A binder to this site on the gliding motility protein GldC, from Bacteroidota, faced a mixed surface: helices on which apolar side chains lay among polar and charged ones, bordered by a strand tryptophan and a loop rich in aspartate and serine. An antibody Fv was varied against this surface in rounds of script-chosen substitutions, each made on the current lead and compared with it. All structures and effects on binding were computed rather than measured, and reflect how a structure prediction model judged the interface.

Target sequence: MPMKNSEIKLNVGLDENNVPEKITWYAEDSSDKPAEAKGVMLTLWDKKENNTLRIDLWTKEMTVEEMRFFCCQTMLTLSDTFLRATGDAENASVLKEFAANFAKKLSVLK

Starting Fv: VH: QVQLQQSGPRLVRPSQTLSLTCAISGDSISKKNSIWSWIRQSPSRGLEWLGRTLYSKGFYNKYAVSVESRITVNPDTSRNQFTLQLNSVTPEDTALYYCARIKETSLYSQYFDYWGQGTLVTVSS VL: QSALTQPASVSGSPGQSITISCTGTSSDGGVLGRVHWYQQHPDKAPKVLLYETSKRASGVSSRFSGSKSGNTASLTISGLQAEDQADYHCQSLDFDFKPVFGGGTKLTVL

Backbone model:
Amino acid sequence: MPMKNSEIKLNVGLDENNVPEKITWYAEDSSDKPAEAKGVMLTLWDKKENNTLRIDLWTKEMTVEEMRFFCCQTMLTLSDTFLRATGDAENASVLKEFAANFAKKLSVLK
Amino acid sequence: QVQLQQSGPRLVRPSQTLSLTCAISGDSISKKNSIWSWIRQSPSRGLEWLGRTLYSKGFYNKYAVSVESRITVNPDTSRNQFTLQLNSVTPEDTALYYCARIKETSLYSQYFDYWGQGTLVTVSS
Amino acid sequence: QSALTQPASVSGSPGQSITISCTGTSSDGGVLGRVHWYQQHPDKAPKVLLYETSKRASGVSSRFSGSKSGNTASLTISGLQAEDQADYHCQSLDFDFKPVFGGGTKLTVL
């Protein structure tokens, strides 16, 4: 069957010191215009290297509180992805409980 | 077209188990990544999500904290339906109960795109 | 307790435009993300009106529009008609990605 293509675009504006100042993103199923983000955590399983690559960027506007929230929700979504991809409910629950307790410890979730 | 047909008793006594069934037509309960949910509505609390079952490599349940110790959502692939069981009911569980399909987008957003007709369940002696 | 706050009632005359707000609260860690809206006529099940904040469900008139600014989403109905008299509910996900609903808004067409 012919392959269908779908684009995801990230554009990063840098200041004179190469520090991220603005991040915009666009995905095929979003609205007709790009949106702004303060942070990106992009994780890739590199097919050639058989290893995990990460691209982590955040703008000057990203606060510590926003980063705490972002990290905690990222862990929650990782537990869901792990469950759906592996069917390993026991270990997915371990990851989910850790993420919830960590969020509570950081005062992200009361 | 997707349709959800509800059935079940309308009167349940306190401490008993409320049991409702939602039959699906025009879709499959075991379609990959499909999500099937129960919601209730009362004058005092409005709409309240109760729980759902998700099909992926199997059925995986998630429940609202308020009912998680008493609720079970049971899929039945052979009849293409799912049930709500809510144990140890009290008059506070009196509500109009709906089943609904959750549509999930690629951005981890979820909304209820098809709803059953609703079943008014009264919990009283 | 609802993590999403809506006015209990709103009224308008035929032909007017009205706006119903939906505001997330921080009391339980809820941050308002994408918001969905449901219309519910008396004795009927809710039906999706808008999804992904601003996209209209199939068959929904262009008189209905949605937007979001900060932690507040808005449903706007222009050219108000008698059949628009209904309850309107907003919905999103909480921090744990569980569905949460607003308290609902009764719209009266005068």
């Amino acid at each position: 069957m012919p392959m269908k293509n779908s684009e995801i675009k990230l554009n990063v504006g840098l200041d004179e010191n190469n520090v991220p100042e603005k991040i915009t993103w666009y995905a095929e199923d979003s609205s007709d215009k790009p949106a702004e983000a303060k942070g990106v955590m992009l994780t890739l399983w590199d097919k050639k290297e058989n290893n995990t690559l990460r691209i982590d960027l955040w703008t000057k506007e990203m606060t510590v509180e926003e980063m705490r929230f972002f990290c905690c929700q990222t862990m929650l979504t990782l537990s869901d992805t792990f469950l759906r991809a592996t069917g390993d409910a026991e270990n997915a629950s371990v990851l989910k409980e850790f993420a919830a307790n960590f969020a509570k410890k950081l005062s992200v979730l009361k | 077209q997707v349709q959800l047909q509800q059935s079940g008793p309308r009167l349940v006594r306190p401490s008993q188990t409320l049991s409702l069934t939602c039959a699906i037509s025009g879709d499959s309960i075991s379609k990959k990544n499909s999500i099937w949910s129960w919601i209730r509505q009362s004058p005092s609390r409005g709409l309240e999500w109760l729980g759902r079952t998700l099909y992926s490599k199997g059925f995986y349940n998630k429940y609202a904290v308020s009912v998680e110790s008493r609720i079970t959502v049971n899929p039945d692939t052979s009849r293409n339906q799912f049930t709500l069981q809510l144990n140890s009911v009290t008059p506070e569980d009196t509500a109009l109960y709906y089943c609904a399909r959750i549509k999930e987008t690629s951005l981890y957003s979820q909304y209820f795109d098809y709803w059953g007709q609703g079943t008014l369940v009264t919990v009283s002696s | 307790q609802s993590a999403l706050t809506q006015p209990a009632s709103v009224s308008g005359s035929p032909g007017q435009s009205i706006t119903i707000s939906c505001t997330g609260t921080s009391s339980d860690g809820g941050v308002l993300g994408r918001v969905h809206w449901y219309q519910q006529h008396p004795d009927k099940a809710p039906k999706v009106l808008l999804y992904e904040t601003s996209k209209r469900a199939s068959g929904v008139s262009s008189r209905f529009s949605g937007s979001k600014s900060g932690n507040t989403a808005s449903l706007t109905i222009s050219g108000l008609q008698a059949e628009d008299q209904a309850d309107y509910h907003c919905q999103s996900l909480d921090f744990d990605f569980k569905p949460v609903f607003g308290g609902g808004t009764k719209l009266t067409v005068l």

Binder residues carry the prefix H: (heavy chain) or L: (light chain), and target residues have none. Numbering is sequential along each chain and follows no antibody scheme.

Round 1 tested L:Phe95Gln in CDR-L3. The phenylalanine had nestled among Phe69, Cys72, Gln73, Leu76, Ala103, Val108 and Leu109, with its backbone hydrogen-bonded to Gln73. The variant ranked far lower, and the starting design remained the current lead. The complex could no longer be modelled with confidence, probably because a polar amide was a poor replacement for an aromatic ring in this largely apolar pocket.

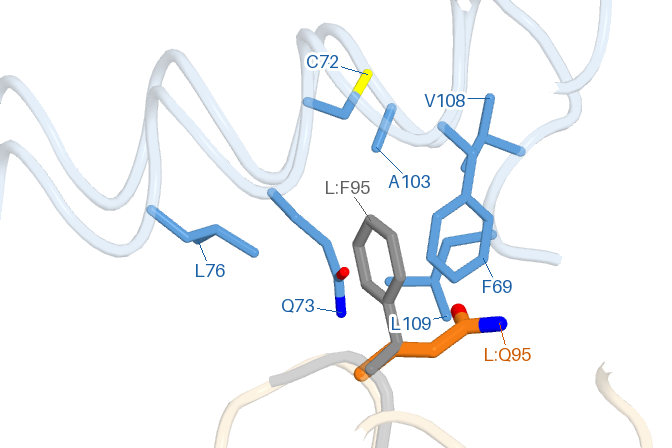
L:Phe95Gln overlaid on the earlier pose, with the old side chain gray, the new one orange and target residues, including Phe69, Leu76 and Leu109, blue. These views use one predicted model apiece and draw its polar contacts as dashes; the discussion ignores those that don't recur across predictions.

Round 2 introduced H:Ser109Glu in CDR-H3, where the serine had made no persistent contact with the target. The modelled interface improved, and the variant became the current lead. The glutamate found no stable partner either, so the contacts did not explain the gain.

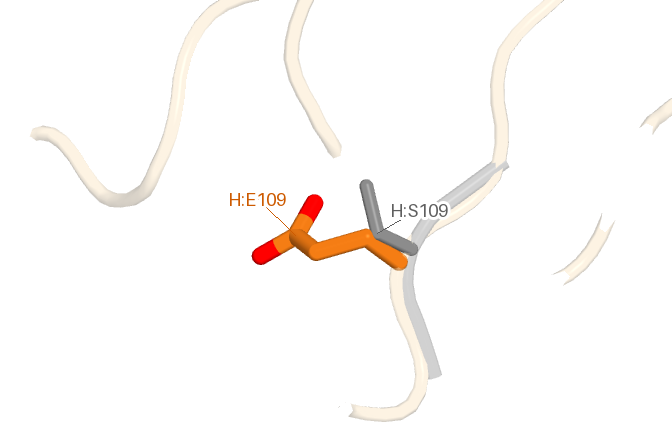
H:Ser109Glu, with no target residue near enough to be drawn.

In round 3, H:Ser106His replaced a CDR-H3 serine that had hydrogen-bonded to Ser30. The substitution was predicted to be harmless but of no benefit, and was not retained. Histidine only grazed Ser30, and a hydrogen bond from H:Tyr108 to the Thr77 backbone disappeared, suggesting that neither bond contributed much.

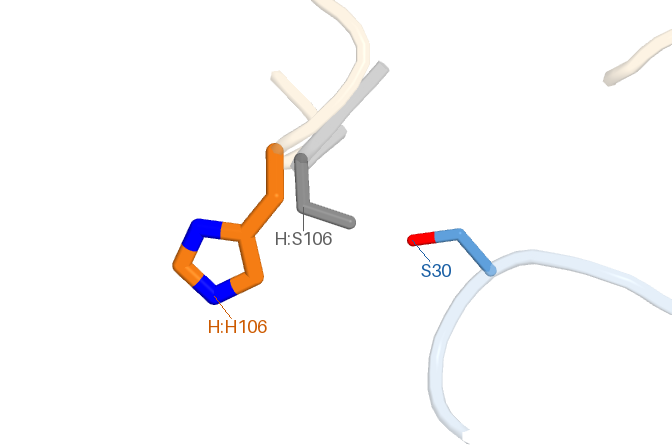
H:Ser106His beside target Ser30.

Round 4 made L:Ser54Asn in CDR-L2, at a serine in marginal contact with Asp32. Predicted affinity was essentially unchanged, and the current lead stood. The asparagine had no lasting contact, and the bond between H:Tyr108 and Thr77 was again absent. The position appeared peripheral to the interface.

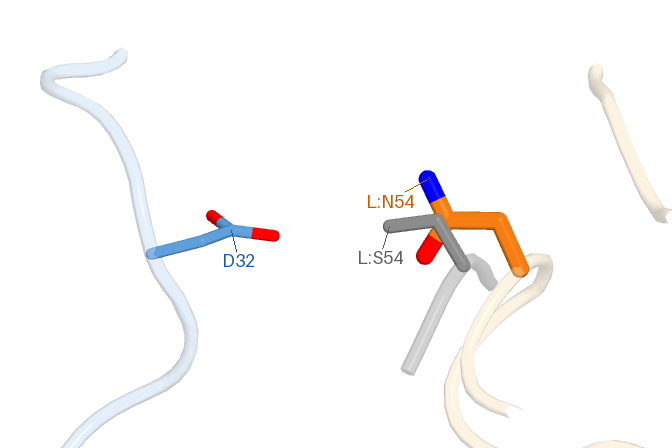
L:Ser54Asn near target Asp32.

Round 5 examined H:Gln110Asp in CDR-H3, where the glutamine had brushed Arg84. The modelled interaction became weaker, and the substitution was dropped. Despite its complementary charge, the aspartate engaged neither Arg84 nor any other target residue. The H:Tyr108 bond to Thr77 was lost, but that had also happened without penalty. One possible cause was crowding of negative charge in a loop already carrying H:Glu109 and H:Glu104, the salt-bridge partner of Arg84.

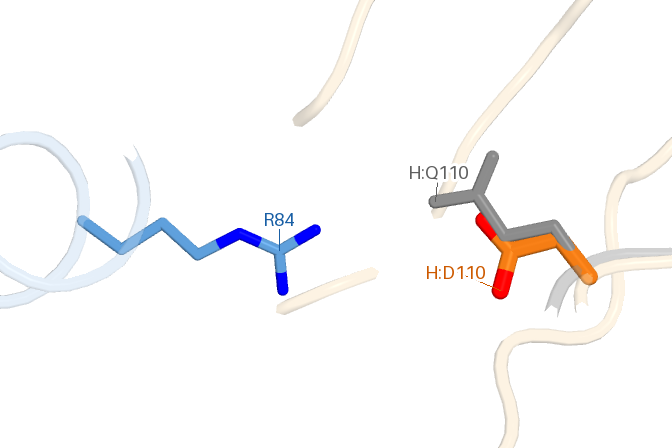
H:Gln110Asp near target Arg84.

In round 6, L:Phe97Gly was made at a CDR-L3 ring that had rested against Gln73 and Thr77. This variant ranked lower and was set aside. Glycine made no steady contact, and H:Tyr108 lost both its packing and its hydrogen bond at Thr77. An unfavorable approach of H:Glu104 to Asp80 also vanished, evidently without compensating. The ring probably covered the helix surface and helped seat the neighboring heavy-chain loop.

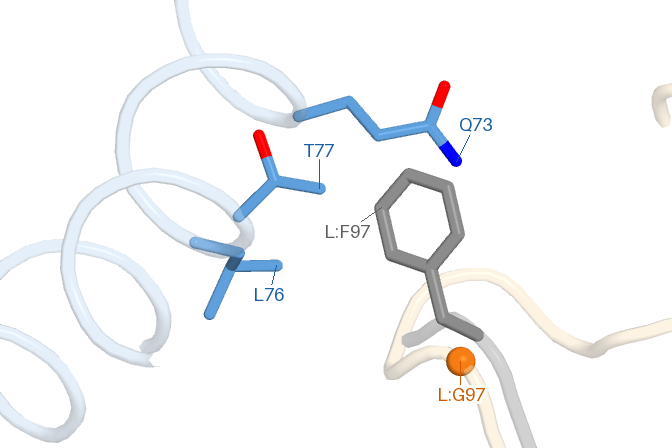
L:Phe97Gly with target Gln73, Leu76 and Thr77.

Round 7 combined L:Arg34Lys/L:Asp96Met. The CDR-L1 arginine had lain against Trp25, whereas the CDR-L3 aspartate had only just reached Leu76. Predicted affinity was higher, and both substitutions entered the current lead. The lysine had no stable contact, but the methionine packed against Leu76, Ala100 and Leu109, and L:Phe97 gained contact with Leu76. The H:Tyr108 bond to Thr77 was lost. Exchanging a carboxylate for a flexible apolar chain beside a hydrophobic patch was a plausible explanation, although neither substitution was tested alone.

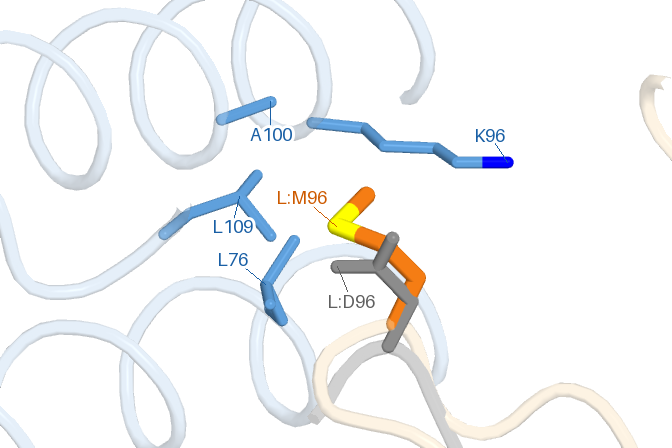
L:Asp96Met with target Leu76, Lys96, Ala100 and Leu109.

Round 8 tested L:Ser26Gly at a CDR-L1 position with no consistent target contact. The variant ranked about level with the current lead and was not adopted. Glycine likewise made no contact, as expected of a position outside the interface.

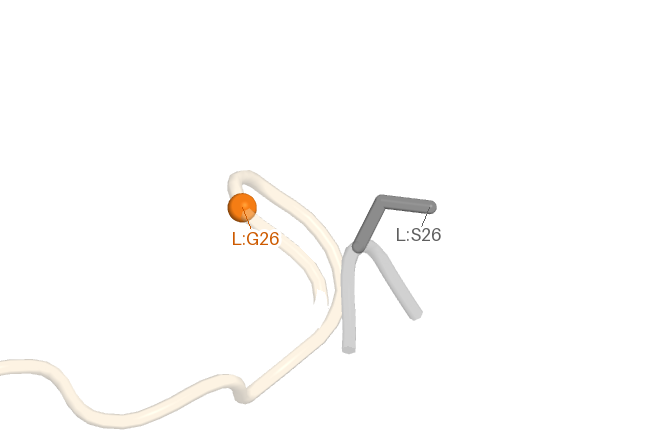
L:Ser26Gly, with the earlier binder overlaid on the new pose and no target residue close enough to show.

Round 9 paired H:Leu107Ile/L:Phe95His. The CDR-H3 leucine had packed against Trp25 and Ser30, and the phenylalanine still occupied the pocket lined by Phe69, Leu76 and Leu109. The pair was predicted to be very harmful and was discarded. No reliable binding geometry emerged. In light of round 1, a smaller, more polar ring in the pocket was a likely cause, but an effect of the β-branched isoleucine could not be excluded.

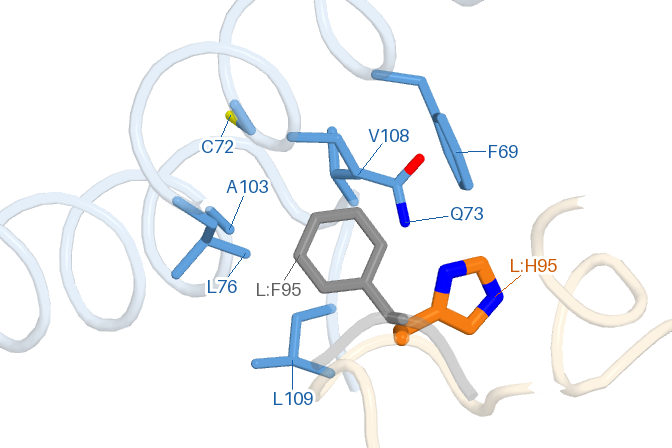
L:Phe95His overlaid on the earlier pose, among target residues including Phe69, Cys72, Leu76 and Val108.

In round 10, L:Phe95Ser alone placed a small hydroxyl side chain at the same pocket position. Predicted affinity was far lower, so phenylalanine was kept. The Fv again could not be placed confidently. Serine could in principle preserve the backbone hydrogen bond to Gln73, which pointed to the loss of apolar bulk as the cause.

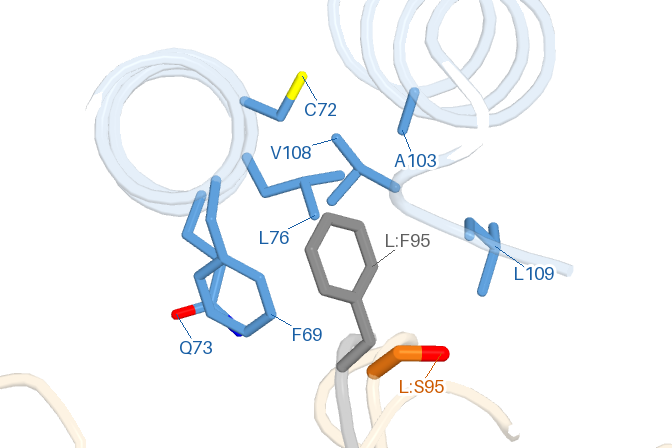
L:Phe95Ser overlaid on the earlier pose, among target residues including Phe69, Gln73, Leu76 and Ala103.

Round 11 introduced H:Ser56Asp in CDR-H2. The serine had sat against Arg84 and hydrogen-bonded to its backbone. The modelled interface deteriorated sharply, and the current lead was unchanged. With no dependable structure to inspect, the reason remained tentative. If the serine donated its bond to the backbone carbonyl, a carboxylate could not do so and would be repelled, despite the nearby positive side chain.

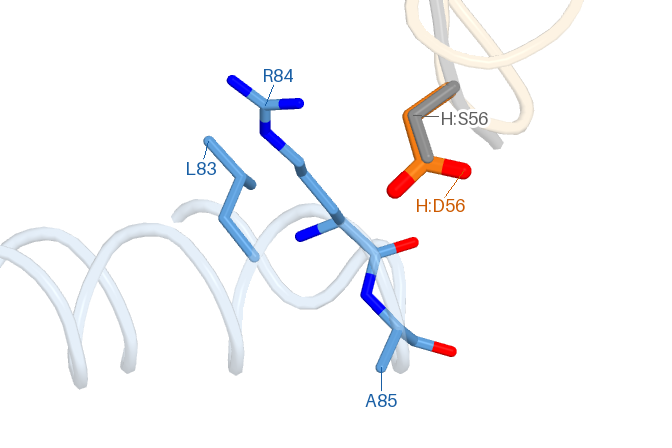
H:Ser56Asp overlaid on the earlier pose, with target Leu83, Arg84 and Ala85.

Round 12 tested H:Ser56Trp/H:Tyr108His, changing the same serine at Arg84 and a CDR-H3 tyrosine that by then contacted Thr77 and Asp80 and hydrogen-bonded to the latter. The variant ranked lower and was not carried forward. Tryptophan preserved both the packing and the backbone bond at Arg84, suggesting that size alone had not been the difficulty with aspartate. However, the histidine made no lasting contact, and H:Lys57 lost its contacts with Thr86 and Gly87. Either loss might have mattered, and the two substitutions could not be separated.

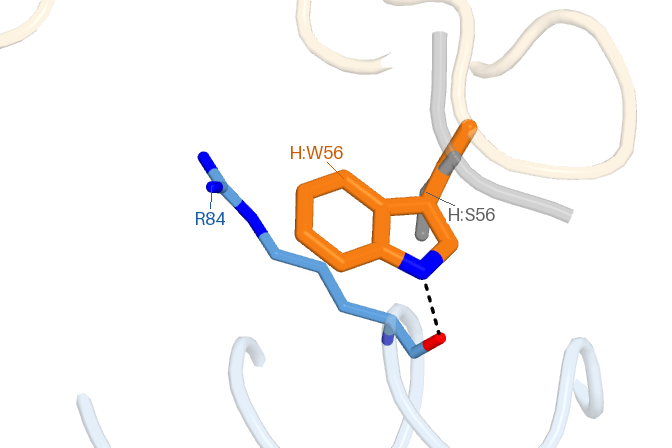
H:Ser56Trp beside target Arg84.

Round 13 made H:Leu107His/L:Phe97Trp. The leucine had contacted Trp25 and Ser30, and the phenylalanine had covered Gln73, Leu76 and Thr77. The modelled interaction became much weaker, and neither substitution was kept. Histidine retained the leucine's partners and added a hydrogen bond to Asp32, while H:Tyr60 gained one to the Gly87 backbone. Tryptophan, however, reached only Gln73. The larger ring may have fitted the helix poorly, or partial burial of the histidine may have been costly; the added hydrogen bonds did not make up the difference.

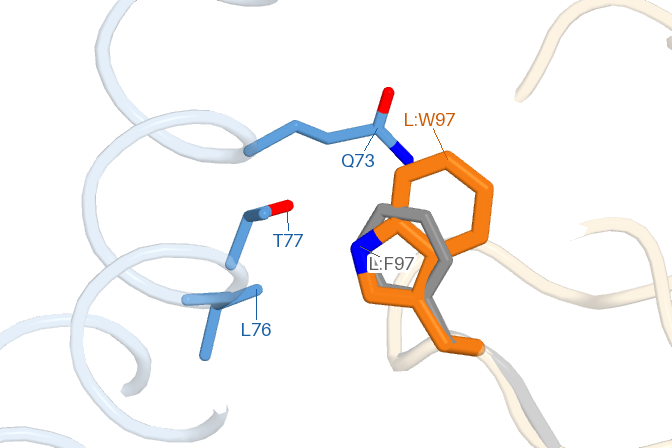
L:Phe97Trp with target Gln73, Leu76 and Thr77.

In round 14, L:Phe97Ser changed only the ring lying over Gln73, Leu76 and Thr77. It was predicted to be harmful and was rejected. Serine held no stable contact, and L:Phe95 lost its backbone bond to Gln73, although L:Met96 gained contact with the target's Lys96. As with glycine, removing the ring appeared to cost direct packing and to unsettle neighboring contacts.

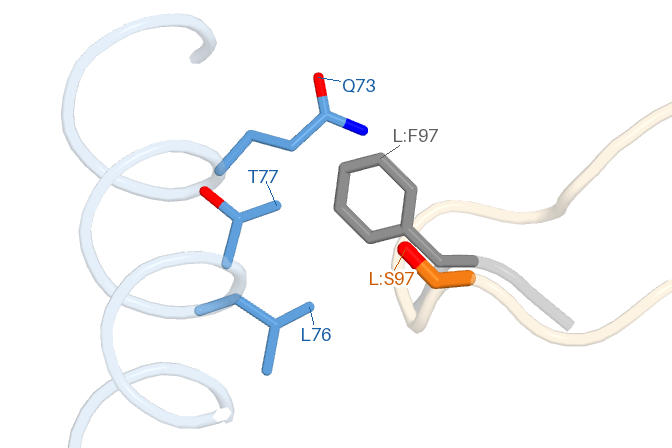
L:Phe97Ser with target Gln73, Leu76 and Thr77.

Round 15 tested H:Ser106Arg in CDR-H3, where the serine in the current lead only skimmed Asp29 and Ser30. The substitution was predicted to be helpful and was retained. Arginine formed a salt bridge with Asp29 and a hydrogen bond to Ser6, while H:Lys57 lost contact with Thr86. Its length and positive charge probably let it engage the acidic loop in a way that serine, and histidine in an earlier background, had not.

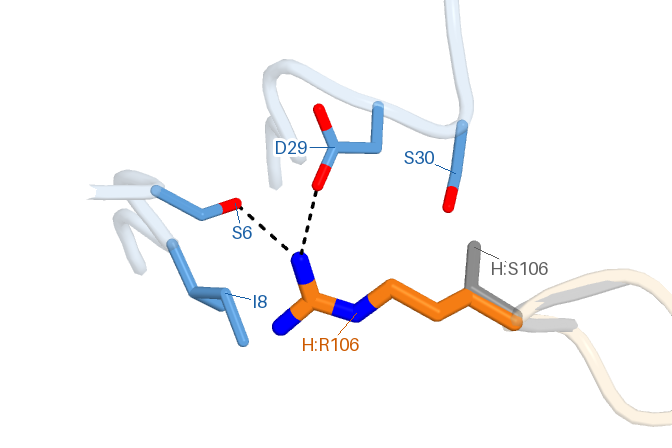
H:Ser106Arg with target Ser6, Ile8, Asp29 and Ser30.

The best design overall carried H:Ser106Arg/H:Ser109Glu/L:Arg34Lys/L:Asp96Met. It ranked far higher than the starting Fv, and its interface was predicted with confidence.

Final Fv: VH: QVQLQQSGPRLVRPSQTLSLTCAISGDSISKKNSIWSWIRQSPSRGLEWLGRTLYSKGFYNKYAVSVESRITVNPDTSRNQFTLQLNSVTPEDTALYYCARIKETRLYEQYFDYWGQGTLVTVSS VL: QSALTQPASVSGSPGQSITISCTGTSSDGGVLGKVHWYQQHPDKAPKVLLYETSKRASGVSSRFSGSKSGNTASLTISGLQAEDQADYHCQSLDFMFKPVFGGGTKLTVL

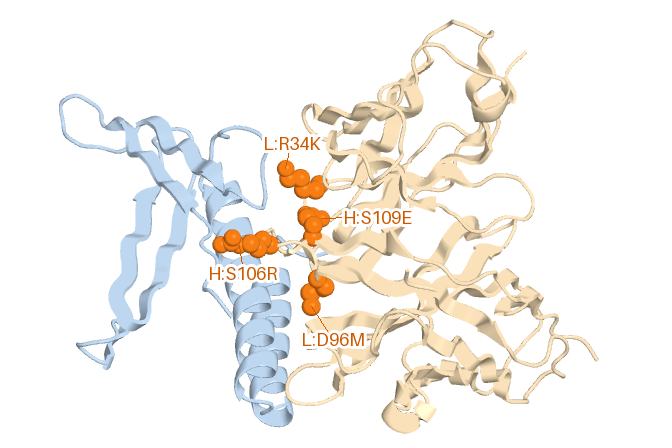
The whole final complex, with the target pale blue, the binder pale orange and side chains that differ from the start as orange spheres.

The predictions favored an apolar CDR-L3 against the target's helical surface. Its anchor was L:Phe95, in the pocket around Phe69, Leu76 and Leu109, and every variant with a polar replacement there ranked far lower. L:Phe97 was preferred over small residues for covering Gln73, Leu76 and Thr77, and the one variant with tryptophan there also fared poorly. L:Met96, introduced together with L:Lys34, extended the apolar contact toward Ala100.

In the heavy chain, the predictions favored a long cationic side chain at H:106 facing Asp29, and serine at H:56 against the Arg84 backbone. Glutamate at H:109 was preferred for reasons the contacts did not reveal. The best design also kept H:Leu107 on Trp25, H:Tyr108 on Thr77, H:Tyr60 on Leu83, and H:Leu54 and H:Glu104 at Arg84, although none of these was varied alone. The changes to avoid were small or polar residues in place of the CDR-L3 rings, aspartate at H:56 or H:110 despite the nearness of Arg84, and, more tentatively, extra hydrogen bonds gained at the expense of apolar fit.